Client: The target is a DUF4440 domain-containing protein from Listeria: MTSRNNYFYQLEKTHLNAENRTTMDEILNLLDDDFMEFGKSGKKTYKSDYLNITLPADQYEIFDFKSHSLDANSHLTTYTLVNHTTNETTLRSSVWKNRKGSWKLYFHQGTLIKS

The starting minibinder is: SPEERRRNEAEVERTQREFDPAREVLRVAYIRLRKAGGLENPAAKEEVDRAFVVYRRALKRFVAAEEALQ

A model of the two together, with the target as the first chain:
């Protein structure tokens, strides 16, 4: 995995890790202020919603991680996410934007893989 | 000691009373930013940035108080 791919891989892991209140400010700082997400259930989630929910402490594993530069300030990641706690597998995509030298999660979408 | 535990419990309560409103202020600031057209609205963005500084400080103090109680 290249250094750039590993950088975004670690950012995706930070986004997924919500077990601990000491990481919530890190998650909020990672999200673009205009962040929006299409969840696997079809639910739309905004950054404000992260302050009003209890995030599950699920055990995740990333597979097939791919990282694509769209331009100097835009980056796309795609991957498969296995949730070992729920036994669900989803396809994920994220758009990252560089905001004054900091990469922020602008958009995230999960799509449930039906068995 | 029982006296130390009582002090730590009081500190958790104090820091929680600061944290809960700071969280709500930040949440509302994000909503206002979105409704004001997003990051292209400088006043709404500044409101979010100020609220986040307060939130982060209150969060760290609250977490530290909880850890001391443990």

Consultant: All structures and effects on binding here are computed predictions, not measurements.

Client: Would ordering Tyr30Ile+Phe52Asn give me a better binder than my starting reference?

Consultant: No, a far worse one is predicted. In the reference, binder Tyr30 hydrogen-bonds to target Lys47 and lies against Ser48 and Leu51, while binder Phe52 covers target Asp25, Leu28 and Asn29. Without these rings, the mutant cannot be placed reliably.

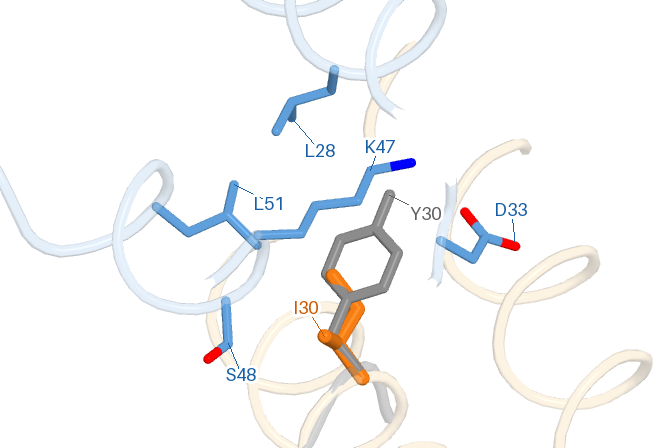
Tyr30Ile is overlaid on the reference pose, old side chain gray and new orange, with target Lys47, Ser48 and Leu51 in blue. The close-ups each come from a single predicted structure, whose polar contacts are dashed; a bond that most other predictions lack is treated as absent in the text.

Client: Does Arg34Ile+Val48Lys retain less affinity than the reference?

Consultant: Yes, far less is predicted. Binder Arg34 rests on target Tyr46, and binder Val48 grazes target Asp33. The mutant has no dependable binding arrangement, so neither swap can be singled out.

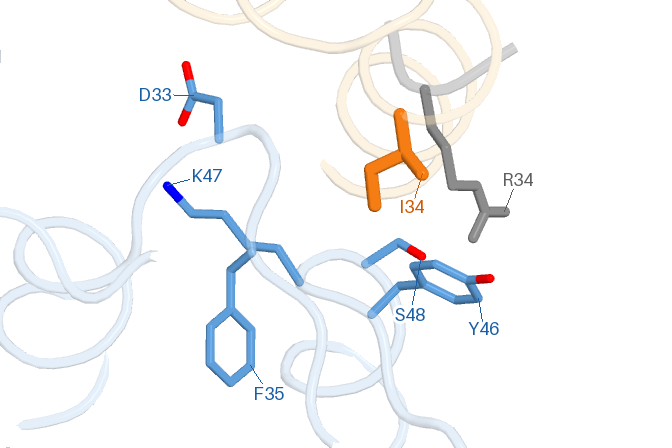
Arg34Ile is overlaid on the reference pose near target Asp33 and Tyr46.

Client: Does Ile31Lys+Val63His lose or gain affinity?

Consultant: It gains predicted affinity and becomes the reference. On the binder's first helix, Lys31 meets target Ser48 as isoleucine did. On the second, His63 gives up valine's contact with target Thr22, and Glu66 loses its salt bridge to target Arg21. These contacts don't explain the gain.

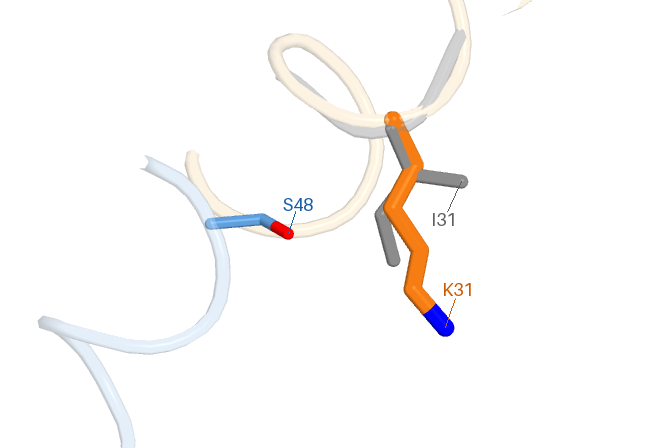
Ile31Lys is shown beside target Ser48.

Client: Would Leu39Phe+Phe52Gln give me a better binder than I now have?

Consultant: No, it is predicted to be much worse. In the binder's loop, Phe39 keeps the backbone hydrogen bond to target Asp34 and the contact with Arg99, but loses leucine's fit against Asp33 and Asp34. Binder Gln52 lets go of target Asp25 and Leu28, perhaps because a flexible amide replaces a broad nonpolar face poorly.

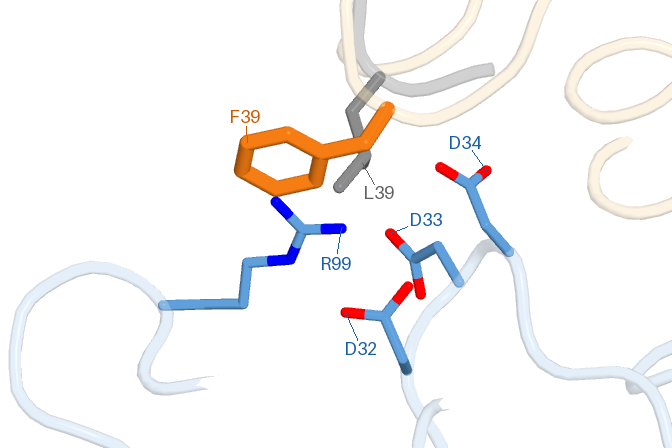
Leu39Phe is shown with target Asp32, Asp33, Asp34 and Arg99.

Client: Does Lys31Ile+Phe52Asp retain less affinity?

Consultant: Yes, much less is expected. Binder position 31 touches target Ser48 either way, but Asp52 loses the ring's contacts with target Asp25 and Leu28. Binder Tyr55 and Arg56 also stop nestling against that aspartate.

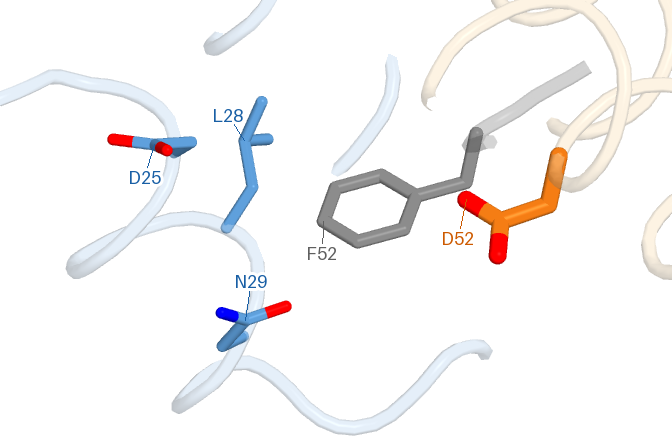
Phe52Asp is shown with target Asp25, Leu28 and Asn29.

Client: Does Tyr55Thr lose or gain affinity?

Consultant: It loses heavily in the prediction. Tyr55, on the binder's second helix, spans target Asp25, Leu28 and Leu51, and with threonine no reliable complex emerges. The short side chain probably cannot cover those leucines.

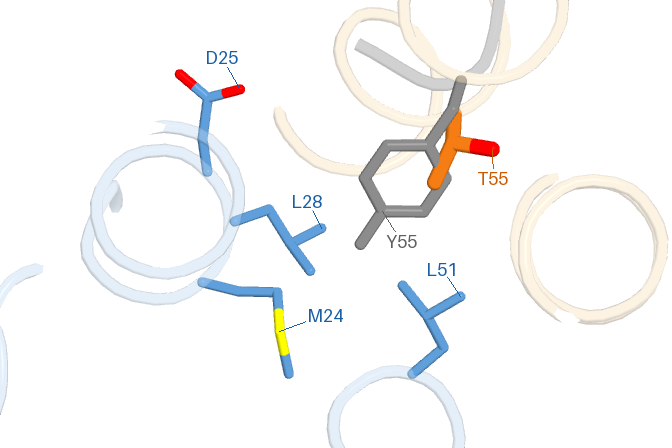
Tyr55Thr is shown with target Met24, Asp25, Leu28 and Leu51.

Client: Would ordering Arg27Ile+Phe52Leu improve on the reference?

Consultant: No, expect a far worse binder. Binder Ile27 keeps arginine's contact with target Leu51 but not Ser48, and binder Leu52 only brushes target Leu28. Binder Tyr55, Arg56 and Leu59 lose their close fit with target Asp25. Being nonpolar may not suffice at 52, though either swap could contribute.

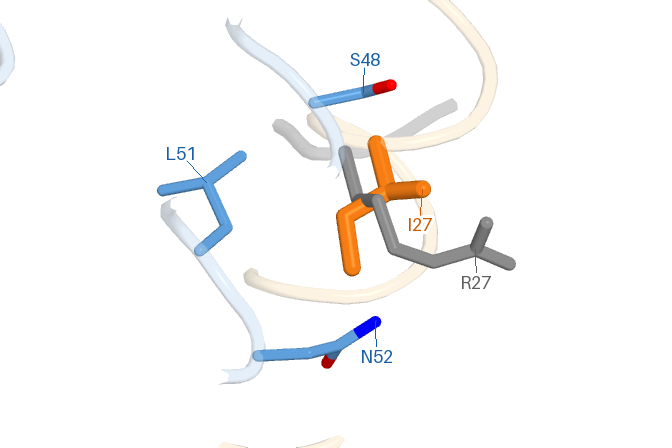
Arg27Ile is shown with target Ser48, Leu51 and Asn52.

Client: Does Phe52Asp alone retain less affinity?

Consultant: Yes, far less in the prediction, so this swap is damaging by itself. The ring's contacts with target Asp25 and Leu28 vanish, and hydrogen bonds gained from binder Tyr30 to target Lys47 and binder Arg56 to target Asn29 don't compensate. Aspartate presumably leaves the leucine uncovered and repels target Asp25.

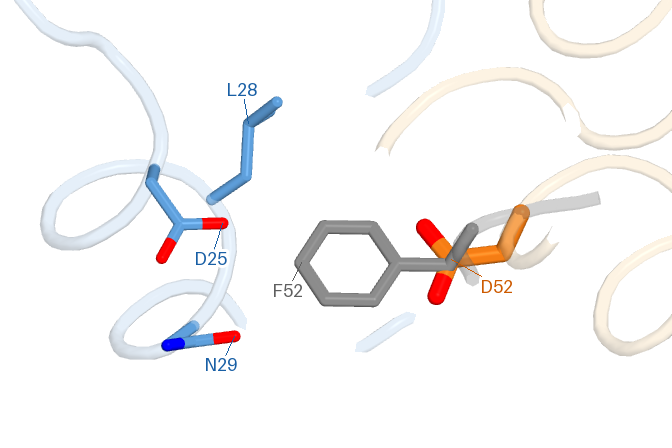
Phe52Asp appears beside target Asp25, Leu28 and Asn29.

Client: Is affinity lost or gained with Tyr30Trp+Lys45Gly?

Consultant: A large loss is predicted, with no trustworthy placement. Binder Tyr30 fits against target Lys47, Ser48 and Leu51, where tryptophan may be too bulky. Glycine removes binder Lys45's salt bridge to target Asp33 and could loosen the second helix.

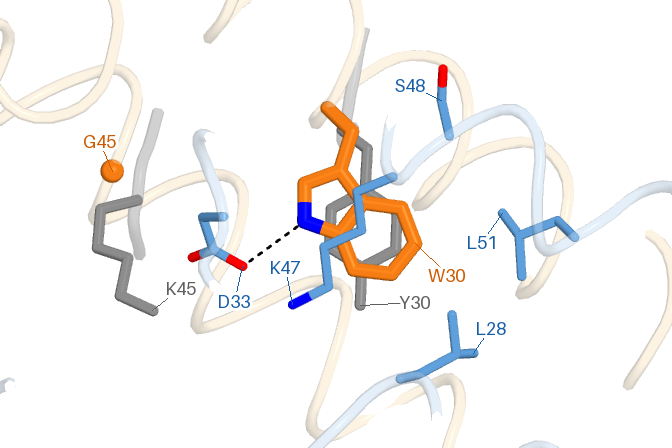
Tyr30Trp+Lys45Gly is shown with target Asp33, Lys47, Ser48 and Leu51.

Client: Would Tyr30Lys+Arg56Tyr give me a better binder?

Consultant: No, a far worse one is predicted, and its position is uncertain. Lysine puts a positive charge where the binder's ring meets target Lys47, while tyrosine cannot reproduce binder Arg56's salt bridge to target Asp25. Either might be responsible.

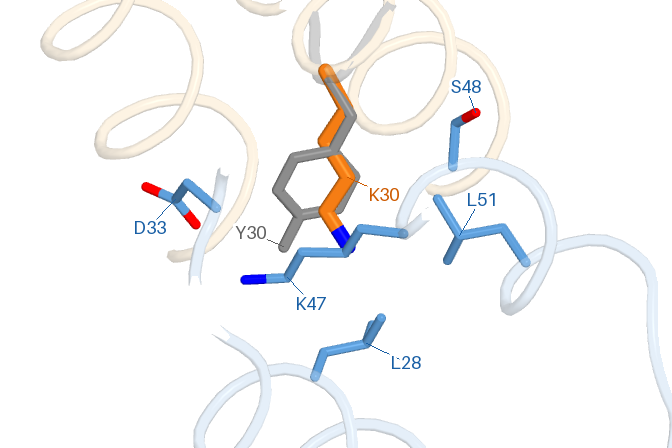
Tyr30Lys is overlaid on the reference pose near target Lys47, Ser48 and Leu51.

Client: Does Val48Ala retain less affinity than the reference?

Consultant: No, it is predicted to hold more, and Ala48 joins Lys31 and His63 in the reference. Valine, on the binder's second helix, only skims target Asp33, and alanine makes no lasting contact. However, binder Lys45 now settles against that aspartate, and binder His63 meets target Thr23. The smaller side chain may let the helix sit closer.

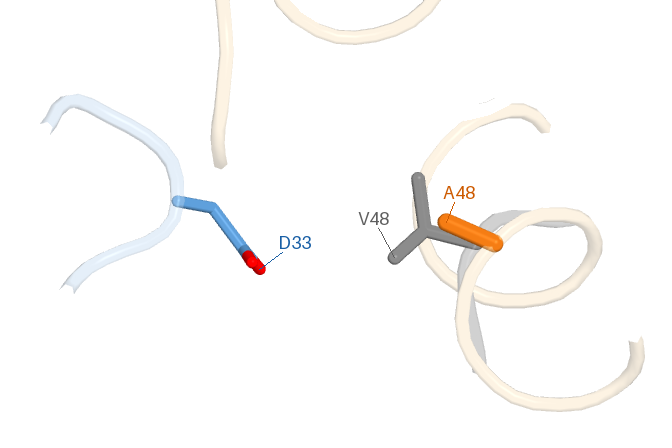
Val48Ala is shown beside target Asp33.

Client: Does Lys45Phe lose or gain affinity?

Consultant: Predicted affinity drops sharply. Binder Lys45 lies along target Asp33 and forms a salt bridge with it, whereas phenylalanine hardly reaches it. Binder Leu39 also loses target Asp33 and Arg99. This acidic spot appears to need a positive partner.

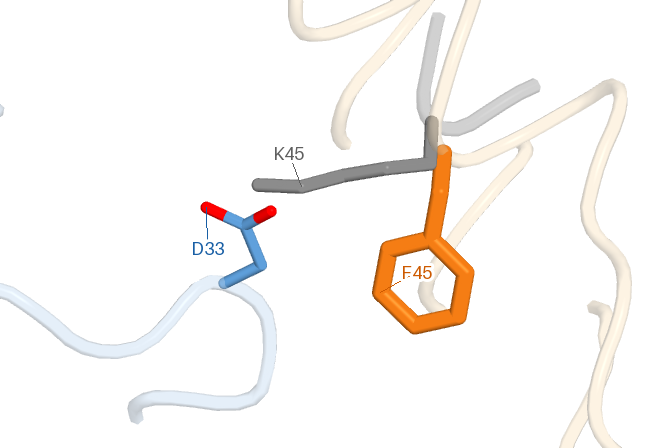
Lys45Phe is shown beside target Asp33.

Client: Would ordering Arg34His+Phe52Trp get me a better binder?

Consultant: No, a worse one is predicted. Binder His34 still touches target Tyr46, and binder Trp52 still covers target Asp25, Leu28 and Asn29, although binder Lys45 fits less closely against target Asp33. Keeping an aromatic ring may be why this loss is milder than in the other mutants at 52.

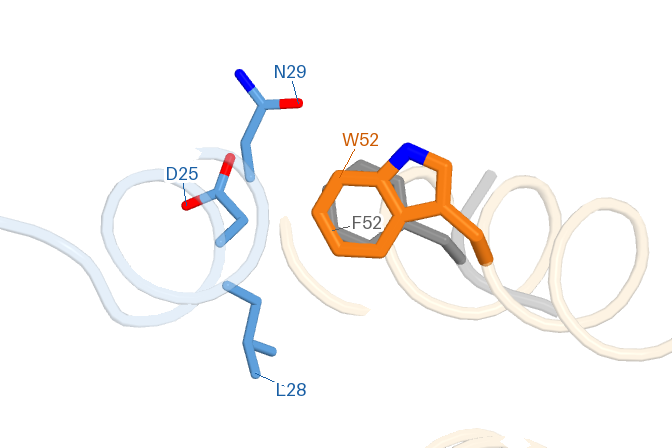
Phe52Trp is shown with target Asp25, Leu28 and Asn29.

Client: Does Lys31Ile alone retain less affinity?

Consultant: No, predicted affinity is about the same, so the reference keeps Lys31. Isoleucine rests against target Ser48, which lysine now only grazes, without evident benefit. This suggests His63 drove the earlier paired gain, though that swap never appears alone.

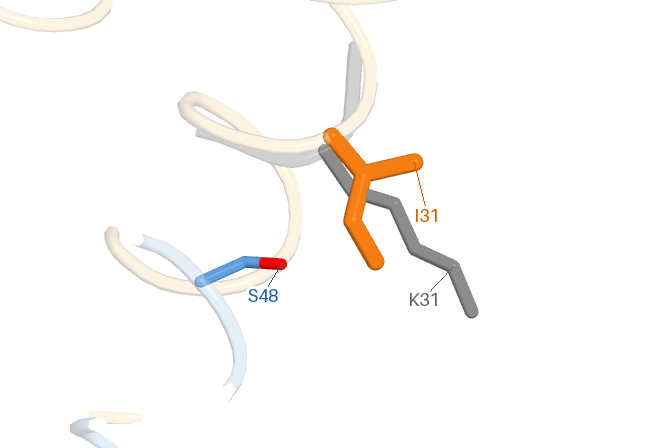
Lys31Ile is shown beside target Ser48.

Client: With Ala48 in place, does Lys31Ile+Phe52Asp lose or gain affinity?

Consultant: It loses a great deal of predicted affinity. Binder position 31 skims target Ser48 before and after, but Asp52 keeps only a trace of contact with target Leu28. The binder shifts, and its Tyr55, Arg56 and Leu59 come away from target Asp25.

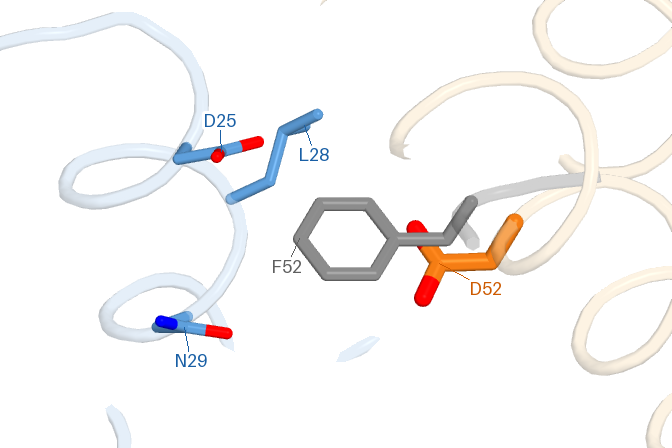
Phe52Asp is drawn with target Asp25, Leu28 and Asn29.

Client: Would Arg34Val+Leu59Ala give me a better binder?

Consultant: No, the prediction is far worse, with no convincing complex. Binder Arg34 leans on target Tyr46, and binder Leu59 on target Asp25. Shortening both plausibly removes support from each helix, but their shares can't be separated.

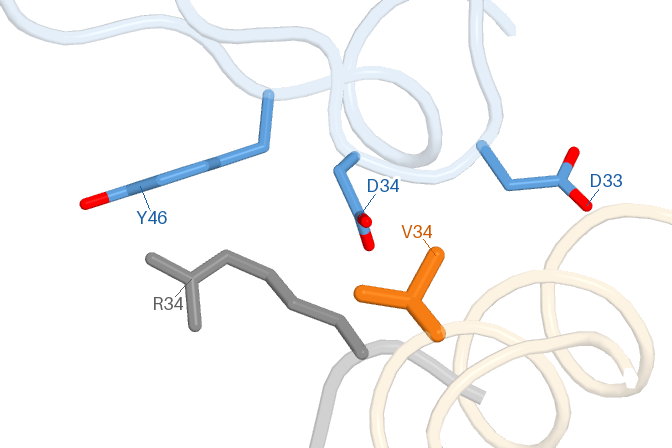
Arg34Val is shown with target Asp33, Asp34 and Tyr46.

Client: Which design ranks best overall?

Consultant: Ile31Lys+Val48Ala+Val63His, which has a confidently modelled interface and is predicted to bind far better than the start: SPEERRRNEAEVERTQREFDPAREVLRVAYKRLRKAGGLENPAAKEEADRAFVVYRRALKRFHAAEEALQ

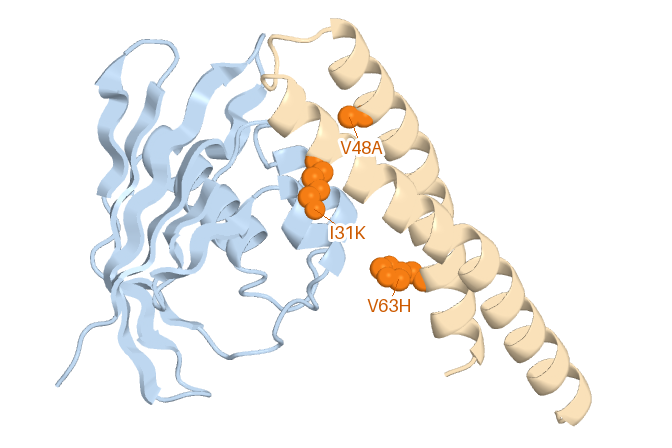
The whole complex shows the target in pale blue and the binder in pale orange, with Lys31, Ala48 and His63 as orange spheres.

Client: What does this target want from a binder?

Consultant: The predictions favor aromatic rings over target Leu28, Leu51 and their neighbors. Single swaps support binder Phe52 and Tyr55, while the evidence for Tyr30 comes only from pairs. They also favor a positive Lys45 facing target Asp33, with a small residue at binder position 48.

Less certainly, they favor keeping binder Arg27, Arg34, Leu39, Arg56 and Leu59 around that core, with histidine at 63. Position 31 accepts lysine or isoleucine. They argue against shrinking the central rings, placing an acid at 52 beside target Asp25, or giving up the salt bridge at 45.